# A minibinder against a bacterial DUF1499 domain-containing protein

The binder covered a surface of the target, a bacterial DUF1499 domain-containing protein, that ran from the N-terminal loop along a helical face to a neighboring strand.

Target sequence: MEFPVPQFKKFSQHLIEIAKKFSLNPEKLRIEFYAPNTQAILIERNEDVDFKIHINLQENRIISVQRLSKNGNDTTDRLKEKYRRFMK

Starting binder, 91 residues: NAEQRIELAIYVLLLDMLRNIFNNHRLSRRDLEHALEFGRYLVDEMRSLLRKVEASVESEEDRRLIRRIRRGIRSAQEFIRDVEEKLRRMQ

Predicted structure:
């Protein structure tokens, strides 16, 4: 894995904007993948399920949220509603 | 306040990413030079945040945030020192 960030300042600013705009809990976030000016993939850890969040960095938008199940489906449905309005 | 806590948490997240890369991958001289630049950027941003919070301390929550920012700055400075030492050894 190569050291990836030629525009680290822009990445920092994008993450702050995204965390504020989408009400993400940054204390629960991990960065799984980052491609400058292209996309980022974040993992948000929650009690019963983790969410894999795909972000378009050119449009500053969440492209999709994918469930990474740890437990049953019931908790997942409540957490999906949290992100539904951002998944257009 | 809440925005300042979000900013700090993002800086800490980015520092954790940098430290993970530094610890778990073989990095070229160029990669290490970039890591220094990024570590120094994080120190600068957290110092700026610290000044803003210190200028308007009103609560125990603000004092806790100041302590967290100072810990973040120390962590970033330790990272910078580790990278500098590795660069020195690559002669």
């Amino acid at each position: 894995m190569e050291f990836p960030v030629p525009q680290f300042k822009k990445f920092s600013q994008h993450l702050i904007e995204i965390a504020k705009k989408f009400s993400l809990n940054p204390e629960k976030l991990r960065i799984e993948f980052y491609a400058p000016n292209t996309q980022a993939i974040l993992i948000e850890r929650n009690e019963d399920v983790d969410f894999k969040i795909h972000i378009n960095l050119q449009e500053n938008r969440i492209i999709s949220v994918q469930r990474l199940s740890k437990n049953g489906n019931d908790t997942t449905d409540r957490l999906k509603e949290k992100y539904r309005r951002f998944m257009k | 306040n809440a925005e300042q806590r979000i900013e700090l948490a993002i800086y800490v997240l980015l520092l954790d990413m940098l430290r993970n890369i530094f610890n778990n991958h073989r990095l070229s001289r160029r990669d290490l030079e970039h890591a220094l630049e990024f570590g120094r950027y994080l120190v600068d941003e957290m110092r700026s945040l610290l000044r803003k919070v210190e200028a308007s301390v009103e609560s125990e929550e603000d004092r806790r945030l100041i302590r967290r920012i100072r810990r973040g700055i120390r962590s970033a400075q330790e990272f910078i020192r580790d990278v500098e030492e590795k660069l020195r050894r690559m002669q």

The binder's first helix lay across target Phe8, Phe11, Leu15, Ile16 and Ile31, while its second covered the stretch around target Phe3 and Phe8. Below, residues not marked as the target's belong to the binder. All structures were modeled, so every effect on binding is a prediction, not a measurement.

Each trial modified the baseline, the best design so far, and only improvements were carried forward.

## Trial 1: Leu14His, His34Tyr, Leu42Ile

These substitutions were predicted to destabilize the complex greatly, leaving no reliable binding pose. Leu14 had nestled among target Phe8, Phe11, Ser12 and Leu15, and Leu42 against target Phe8. Polar histidine probably suited that greasy patch poorly, although it was not tested alone.

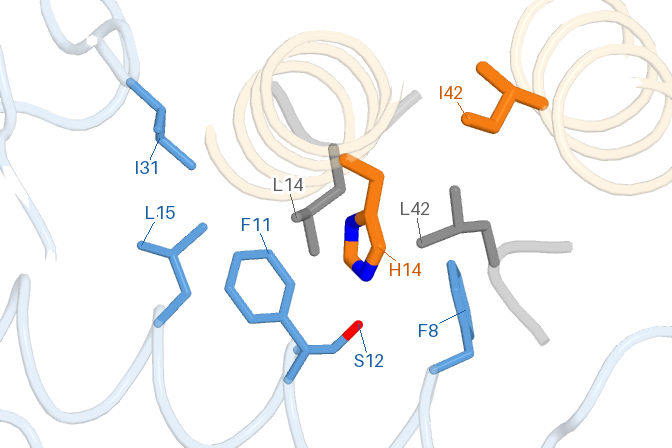
Leu14His and Leu42Ile near target Phe8, Phe11 and Leu15, with old side chains gray, new ones orange and target residues blue. Dashes in these pictures mark polar contacts in a single prediction; the discussion ignores those that don't recur across predictions.

## Trial 2: Leu13Lys, Leu14Glu, Asp31Asn

Severe destabilization was again predicted, and the binder could not be placed with confidence. Leu13 had rested on the target strand at Leu29, Arg30 and Ile31. Burying charges there and at position 14 would plausibly carry a heavy desolvation cost.

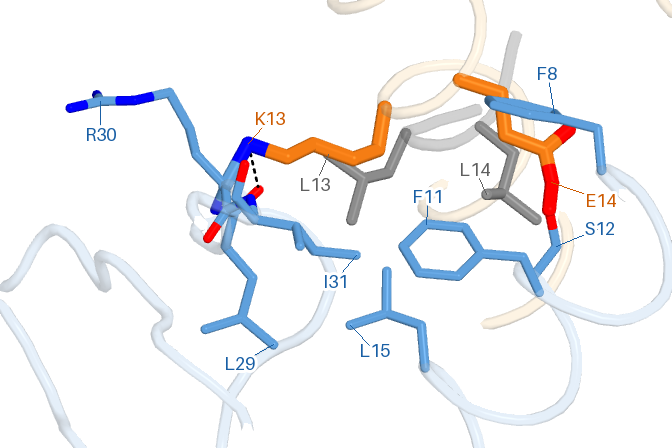
Leu13Lys and Leu14Glu beside target Phe8, Leu15, Leu29 and Ile31.

## Trial 3: Ile10Ala, Leu27Ile, Tyr41Asp

The modeled complex was strongly destabilized and its geometry uncertain. Ile10 had contacted target Leu15, Ile16 and Pro26, while Tyr41 had covered target Phe8 and Lys9 and hydrogen-bonded to target Ser12. Shrinking either probably sacrificed useful packing.

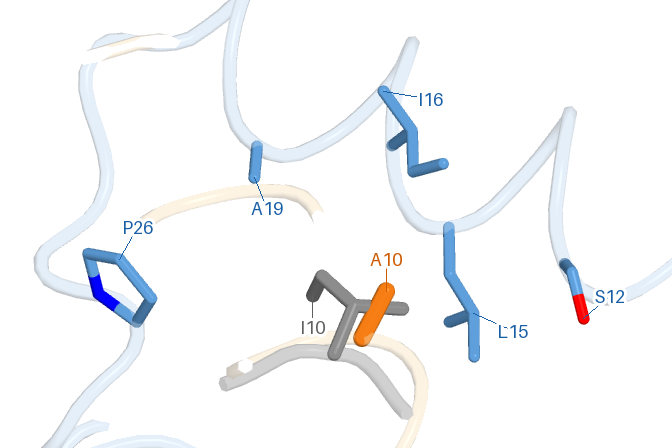
Ile10Ala facing target Leu15, Ile16 and Pro26.

## Trial 4: Glu3Asp, Ile21Lys

This pair was predicted to stabilize the complex and entered the baseline. Asp3 still touched target Lys20. Lys21 kept isoleucine's contact with target Phe3 and also reached target Met1, hydrogen-bonding to its backbone. Lysine can pack with its hydrocarbon stem while bonding through its tip, though either substitution might have supplied the gain.

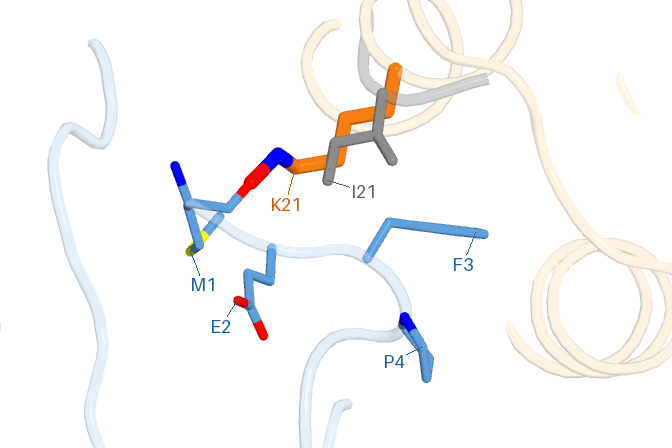
Ile21Lys beside target Met1 and Phe3.

## Trial 5: Lys21Leu

Predicted stability was essentially unchanged, so Lys21 stayed. Leucine contacted target Met1 and Phe3 without the hydrogen bond, suggesting that this bond was dispensable or that nonpolar packing compensated.

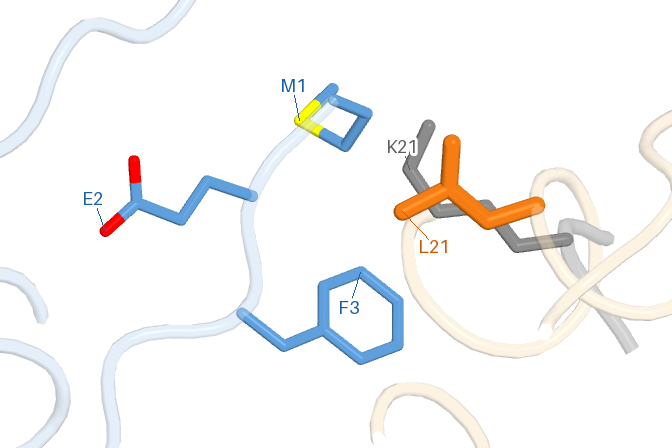
Lys21Leu beside target Met1, Glu2 and Phe3.

## Trial 6: Leu13Tyr, Leu18Ile, Asp31Asn

The prediction was a large destabilization, with no dependable pose. Tyrosine may have been too bulky where Leu13 met target Leu29 and Ile31. However, the other substitutions also altered contact residues: Leu18 had touched target Phe3 and Phe8, and Asp31 target Phe3.

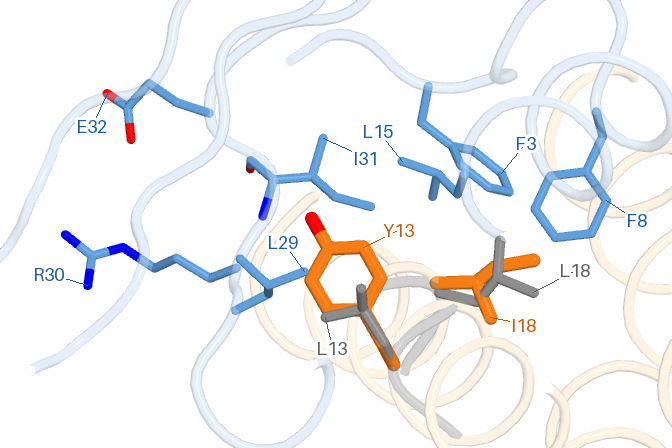
Leu13Tyr and Leu18Ile, superimposed on the earlier pose, near target Phe3, Phe8, Leu29 and Ile31.

## Trial 7: Ile6Tyr, Ile10Leu

Together these were predicted to destabilize the complex sharply. Tyr6 added hydrogen bonds to the target backbone at Ala19, Lys20 and Leu24, but position 10 lost target Pro26. Asp3 also lost its packing against target Lys20, as did Glu7 and Tyr11 against target Ile16. The large ring may have levered the first helix away.

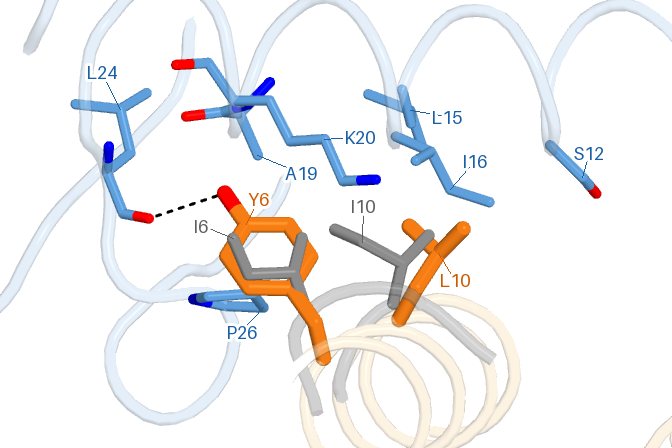
Ile6Tyr and Ile10Leu among target Ile16, Ala19, Lys20 and Pro26.

## Trial 8: Leu18Gln

Glutamine destabilized the modeled complex. Leucine had lain against target Phe3 and Phe8, whereas the amide only grazed target Met1, and Asp31 now sat near the like-charged target Glu2. This single substitution suggested that the aromatic patch preferred a nonpolar partner.

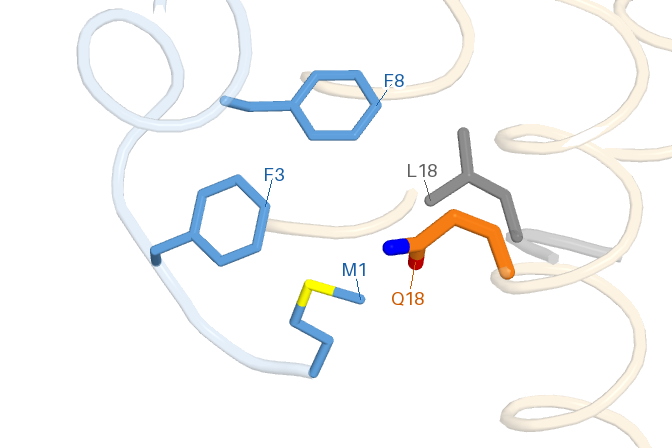
Leu18Gln near target Met1, Phe3 and Phe8.

## Trial 9: Ile6Gln, Tyr11Trp

Destabilization was predicted for this pair. Gln6 kept target Pro26 but lost target Lys20. Trp11 reached target Ser12 as well as Ile16, yet Tyr41 and Glu7, respectively, stopped packing on those residues. The larger ring perhaps gained contact at its neighbors' expense.

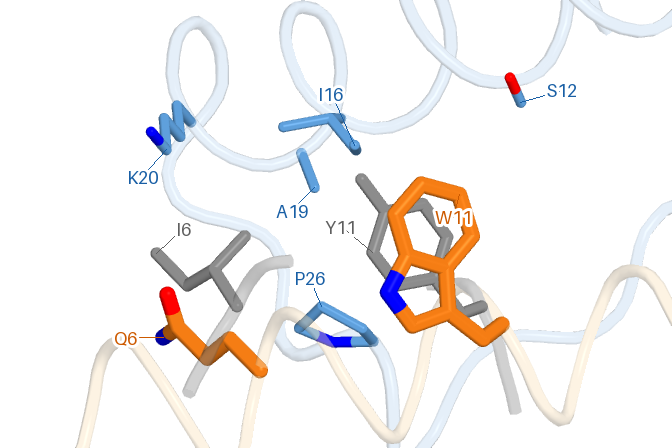
Ile6Gln and Tyr11Trp near target Ser12, Ile16, Lys20 and Pro26.

## Trial 10: Phe38Asn

This second-helix substitution was predicted to stabilize the complex and was retained. Phenylalanine had packed against target Phe3, Pro4 and Phe8. Asparagine kept the last contact and hydrogen-bonded to the backbone of target Phe3, while Asp31 and His34 gained bonds to the backbone of target Glu2. The small amide apparently let the target's loop settle against the helix, outweighing some packing lost by Leu18 and Lys21.

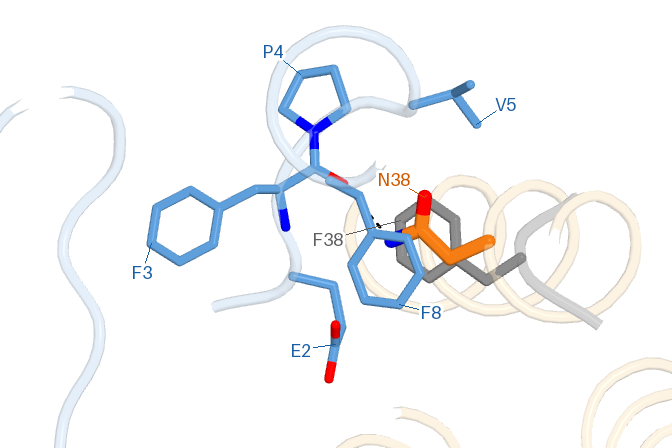
Phe38Asn beside target Glu2, Phe3, Pro4 and Phe8.

## Trial 11: Glu85Ala

The computed effect was about neutral, and the baseline stood. Neither side chain at this third-helix position made lasting contact with the target.

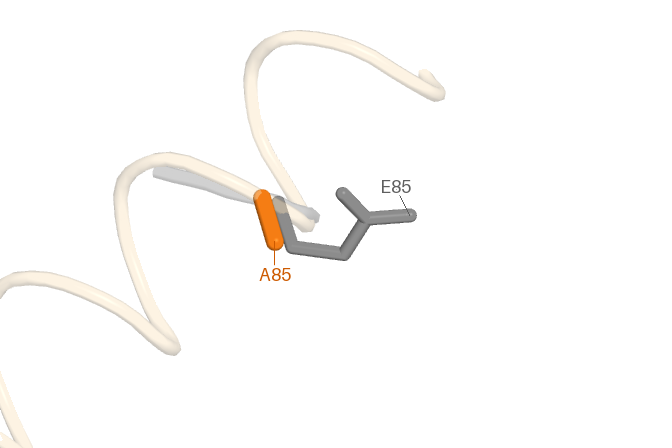
Glu85Ala, with no target residue near enough to show.

## Trial 12: Ile6Thr, Ile10Val, Glu58Arg

Stabilization was predicted, and all three substitutions were carried forward. Val10 preserved the contacts with target Leu15, Ile16 and Pro26, whereas Thr6 only brushed target Ala19, Lys20 and Pro26. Loop residue 58 had no steady partner on the target before or after. Smaller β-branched residues may have seated the helix better, but the contacts did not explain the gain.

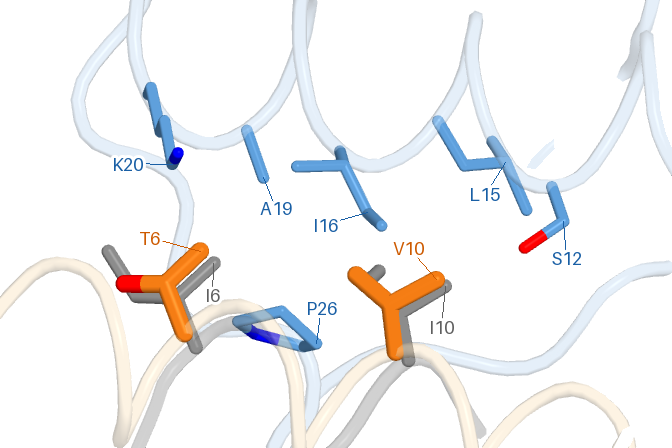
Ile6Thr and Ile10Val facing target Leu15, Ile16, Lys20 and Pro26.

## Trial 13: Asn38Gln, Tyr41His, Leu42Lys

This set was predicted to destabilize the complex severely, and no trustworthy pose emerged. Each original residue had touched target Phe8. Lengthening the amide, shrinking the ring and adding a charge probably disrupted the cover over that phenylalanine.

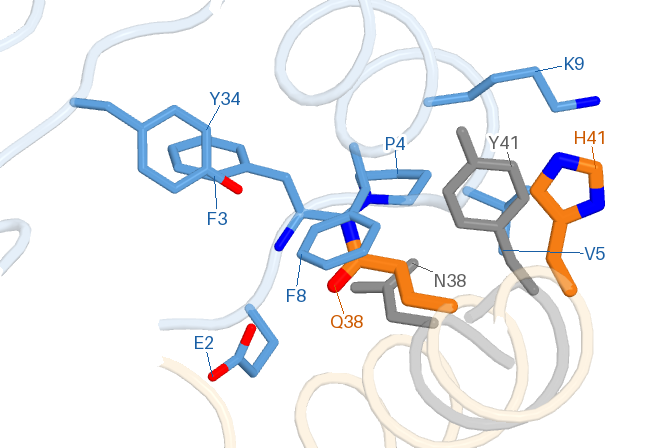
Asn38Gln and Tyr41His, superimposed on the earlier pose, near target Phe3, Phe8 and Lys9.

## Trial 14: Leu13Phe, Asn38His

The modeled complex was greatly destabilized. Phe13 exchanged target Arg30 for target Leu15, and His38 bonded to the target backbone at Val5 instead of Phe3. Glu7 lost its salt bridge to target Lys20, and Asp31 its hold on target Glu2. The larger rings may have shifted the binder, despite new packing around target Phe3.

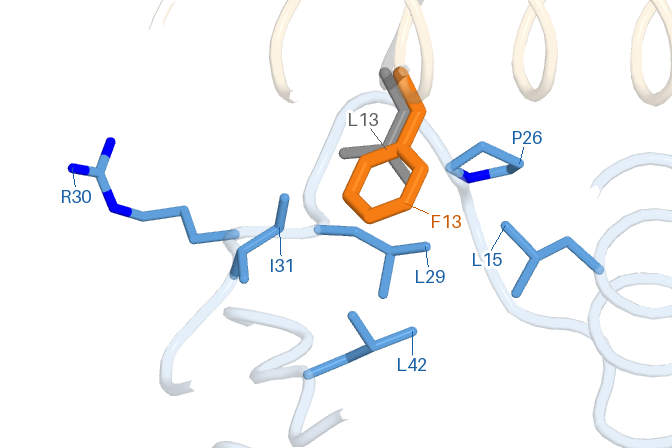
Leu13Phe against target Leu15, Leu29 and Ile31.

## Trial 15: Leu13Phe, Glu37Arg, Tyr41Glu

Strong destabilization was predicted, with the binding geometry unresolved. Glu37 had touched target Val5, and Tyr41Glu removed a ring from beside target Phe8. Aromatic residues at position 13 had repeatedly accompanied large losses, though always alongside other substitutions.

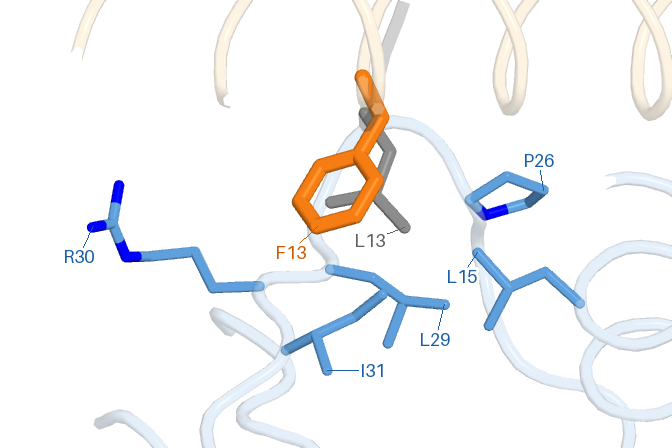
Leu13Phe beside target Leu29, Arg30 and Ile31.

## Trial 16: Tyr11Ser, Leu27Tyr

These substitutions were predicted to destabilize the complex. Serine, probably too short, lost Tyr11's contact with target Ile16, and Tyr27 in the binder's loop found no steady partner. The bonds from Asp31 and His34 to target Glu2 also disappeared.

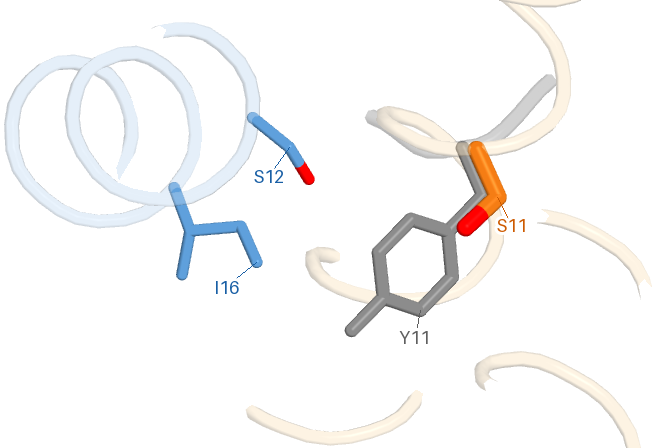
Tyr11Ser near target Ser12 and Ile16.

## Trial 17: Glu7Pro, Asp31Glu, Ala35Leu

The combination destabilized the predicted complex. Pro7 still touched target Ile16 but could not form the salt bridge to target Lys20, and proline can strain a helix. Positions 31 and 34 lost their bonds to the backbone of target Glu2, perhaps because the larger Glu31 and Leu35 fitted that loop poorly.

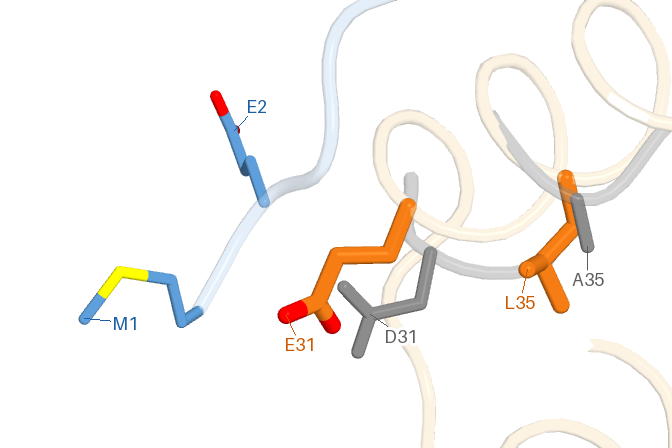
Asp31Glu and Ala35Leu near target Met1 and Glu2.

## Trial 18: Leu18Phe, Ala35Phe, Leu42Phe

A large destabilization was computed. Each new ring contacted target Phe3, Phe8 or both, but Glu7 lost its salt bridge and Asp31 its contacts with target Met1 and the target Glu2 backbone. Aromatic bulk seemingly displaced more valuable polar interactions.

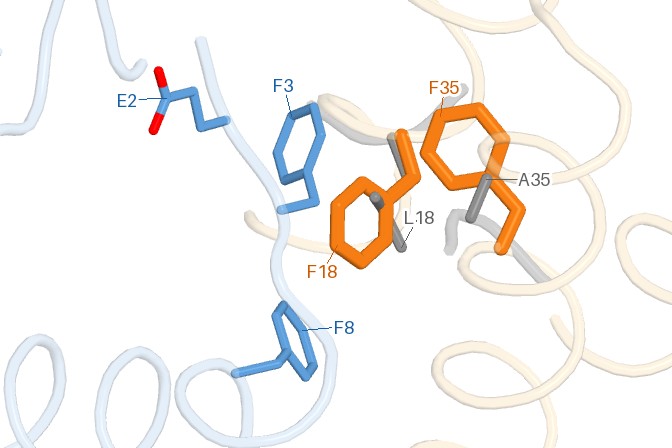
Leu18Phe and Ala35Phe beside target Glu2, Phe3 and Phe8.

## Trial 19: Asp3Ser, Ala9Gly, Leu42Ile

This set was predicted to stabilize the complex and was adopted. Ser3 hydrogen-bonded to target Lys20, against which aspartate had only packed. Gly9 made less contact with target Pro26, Ile42 retained target Phe8, and Thr6 now rested on target Ala19 and Lys20. Smaller side chains may have allowed a closer approach, although their contributions were not separated.

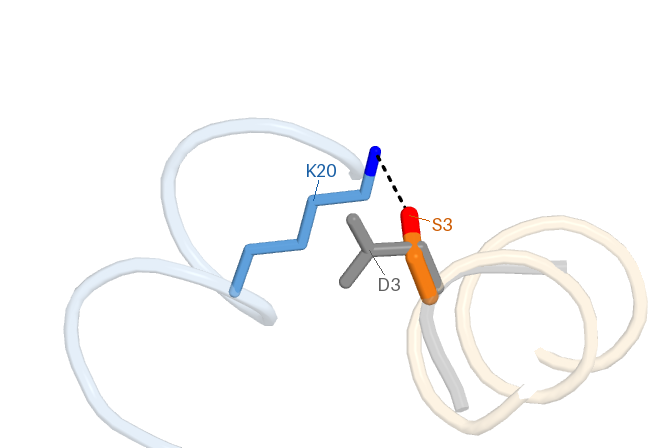
Asp3Ser beside target Lys20.

## What this target wants from a binder

The design from trial 19 was best overall, with a complex predicted to be far more stable than the starting one. It carried Glu3Ser, Ile6Thr, Ala9Gly, Ile10Val, Ile21Lys, Phe38Asn, Leu42Ile and Glu58Arg.

Final sequence: NASQRTELGVYVLLLDMLRNKFNNHRLSRRDLEHALENGRYIVDEMRSLLRKVEASVRSEEDRRLIRRIRRGIRSAQEFIRDVEEKLRRMQ

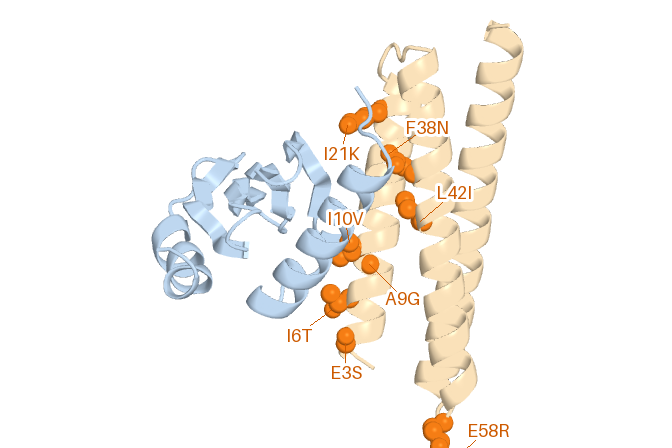
The final complex, with the target pale blue, the binder pale orange and side chains that differ from the start as orange spheres.

The predictions favored an aliphatic center: Val10 against target Leu15, Ile16 and Pro26, Leu13 on the target strand, and Leu14, Leu18 and Ile42 around target Phe8. Tyr11 and Tyr41 flanked this core.

At the edges, they favored compact polar residues. Ser3 and Thr6 joined the Glu7 salt bridge at target Lys20, while Asp31, His34 and Asn38 bonded to the target's N-terminal backbone. Phe38Asn was the only gain traced to a single substitution, and position 21 accepted lysine or leucine.

The predictions disfavored polar replacements in the core, aromatic bulk at positions 6, 13, 18, 35 and 42, and loss of either flanking tyrosine, although most of that evidence came from combined substitutions. New contacts generally did not pay when they displaced the polar anchors at either end of the interface.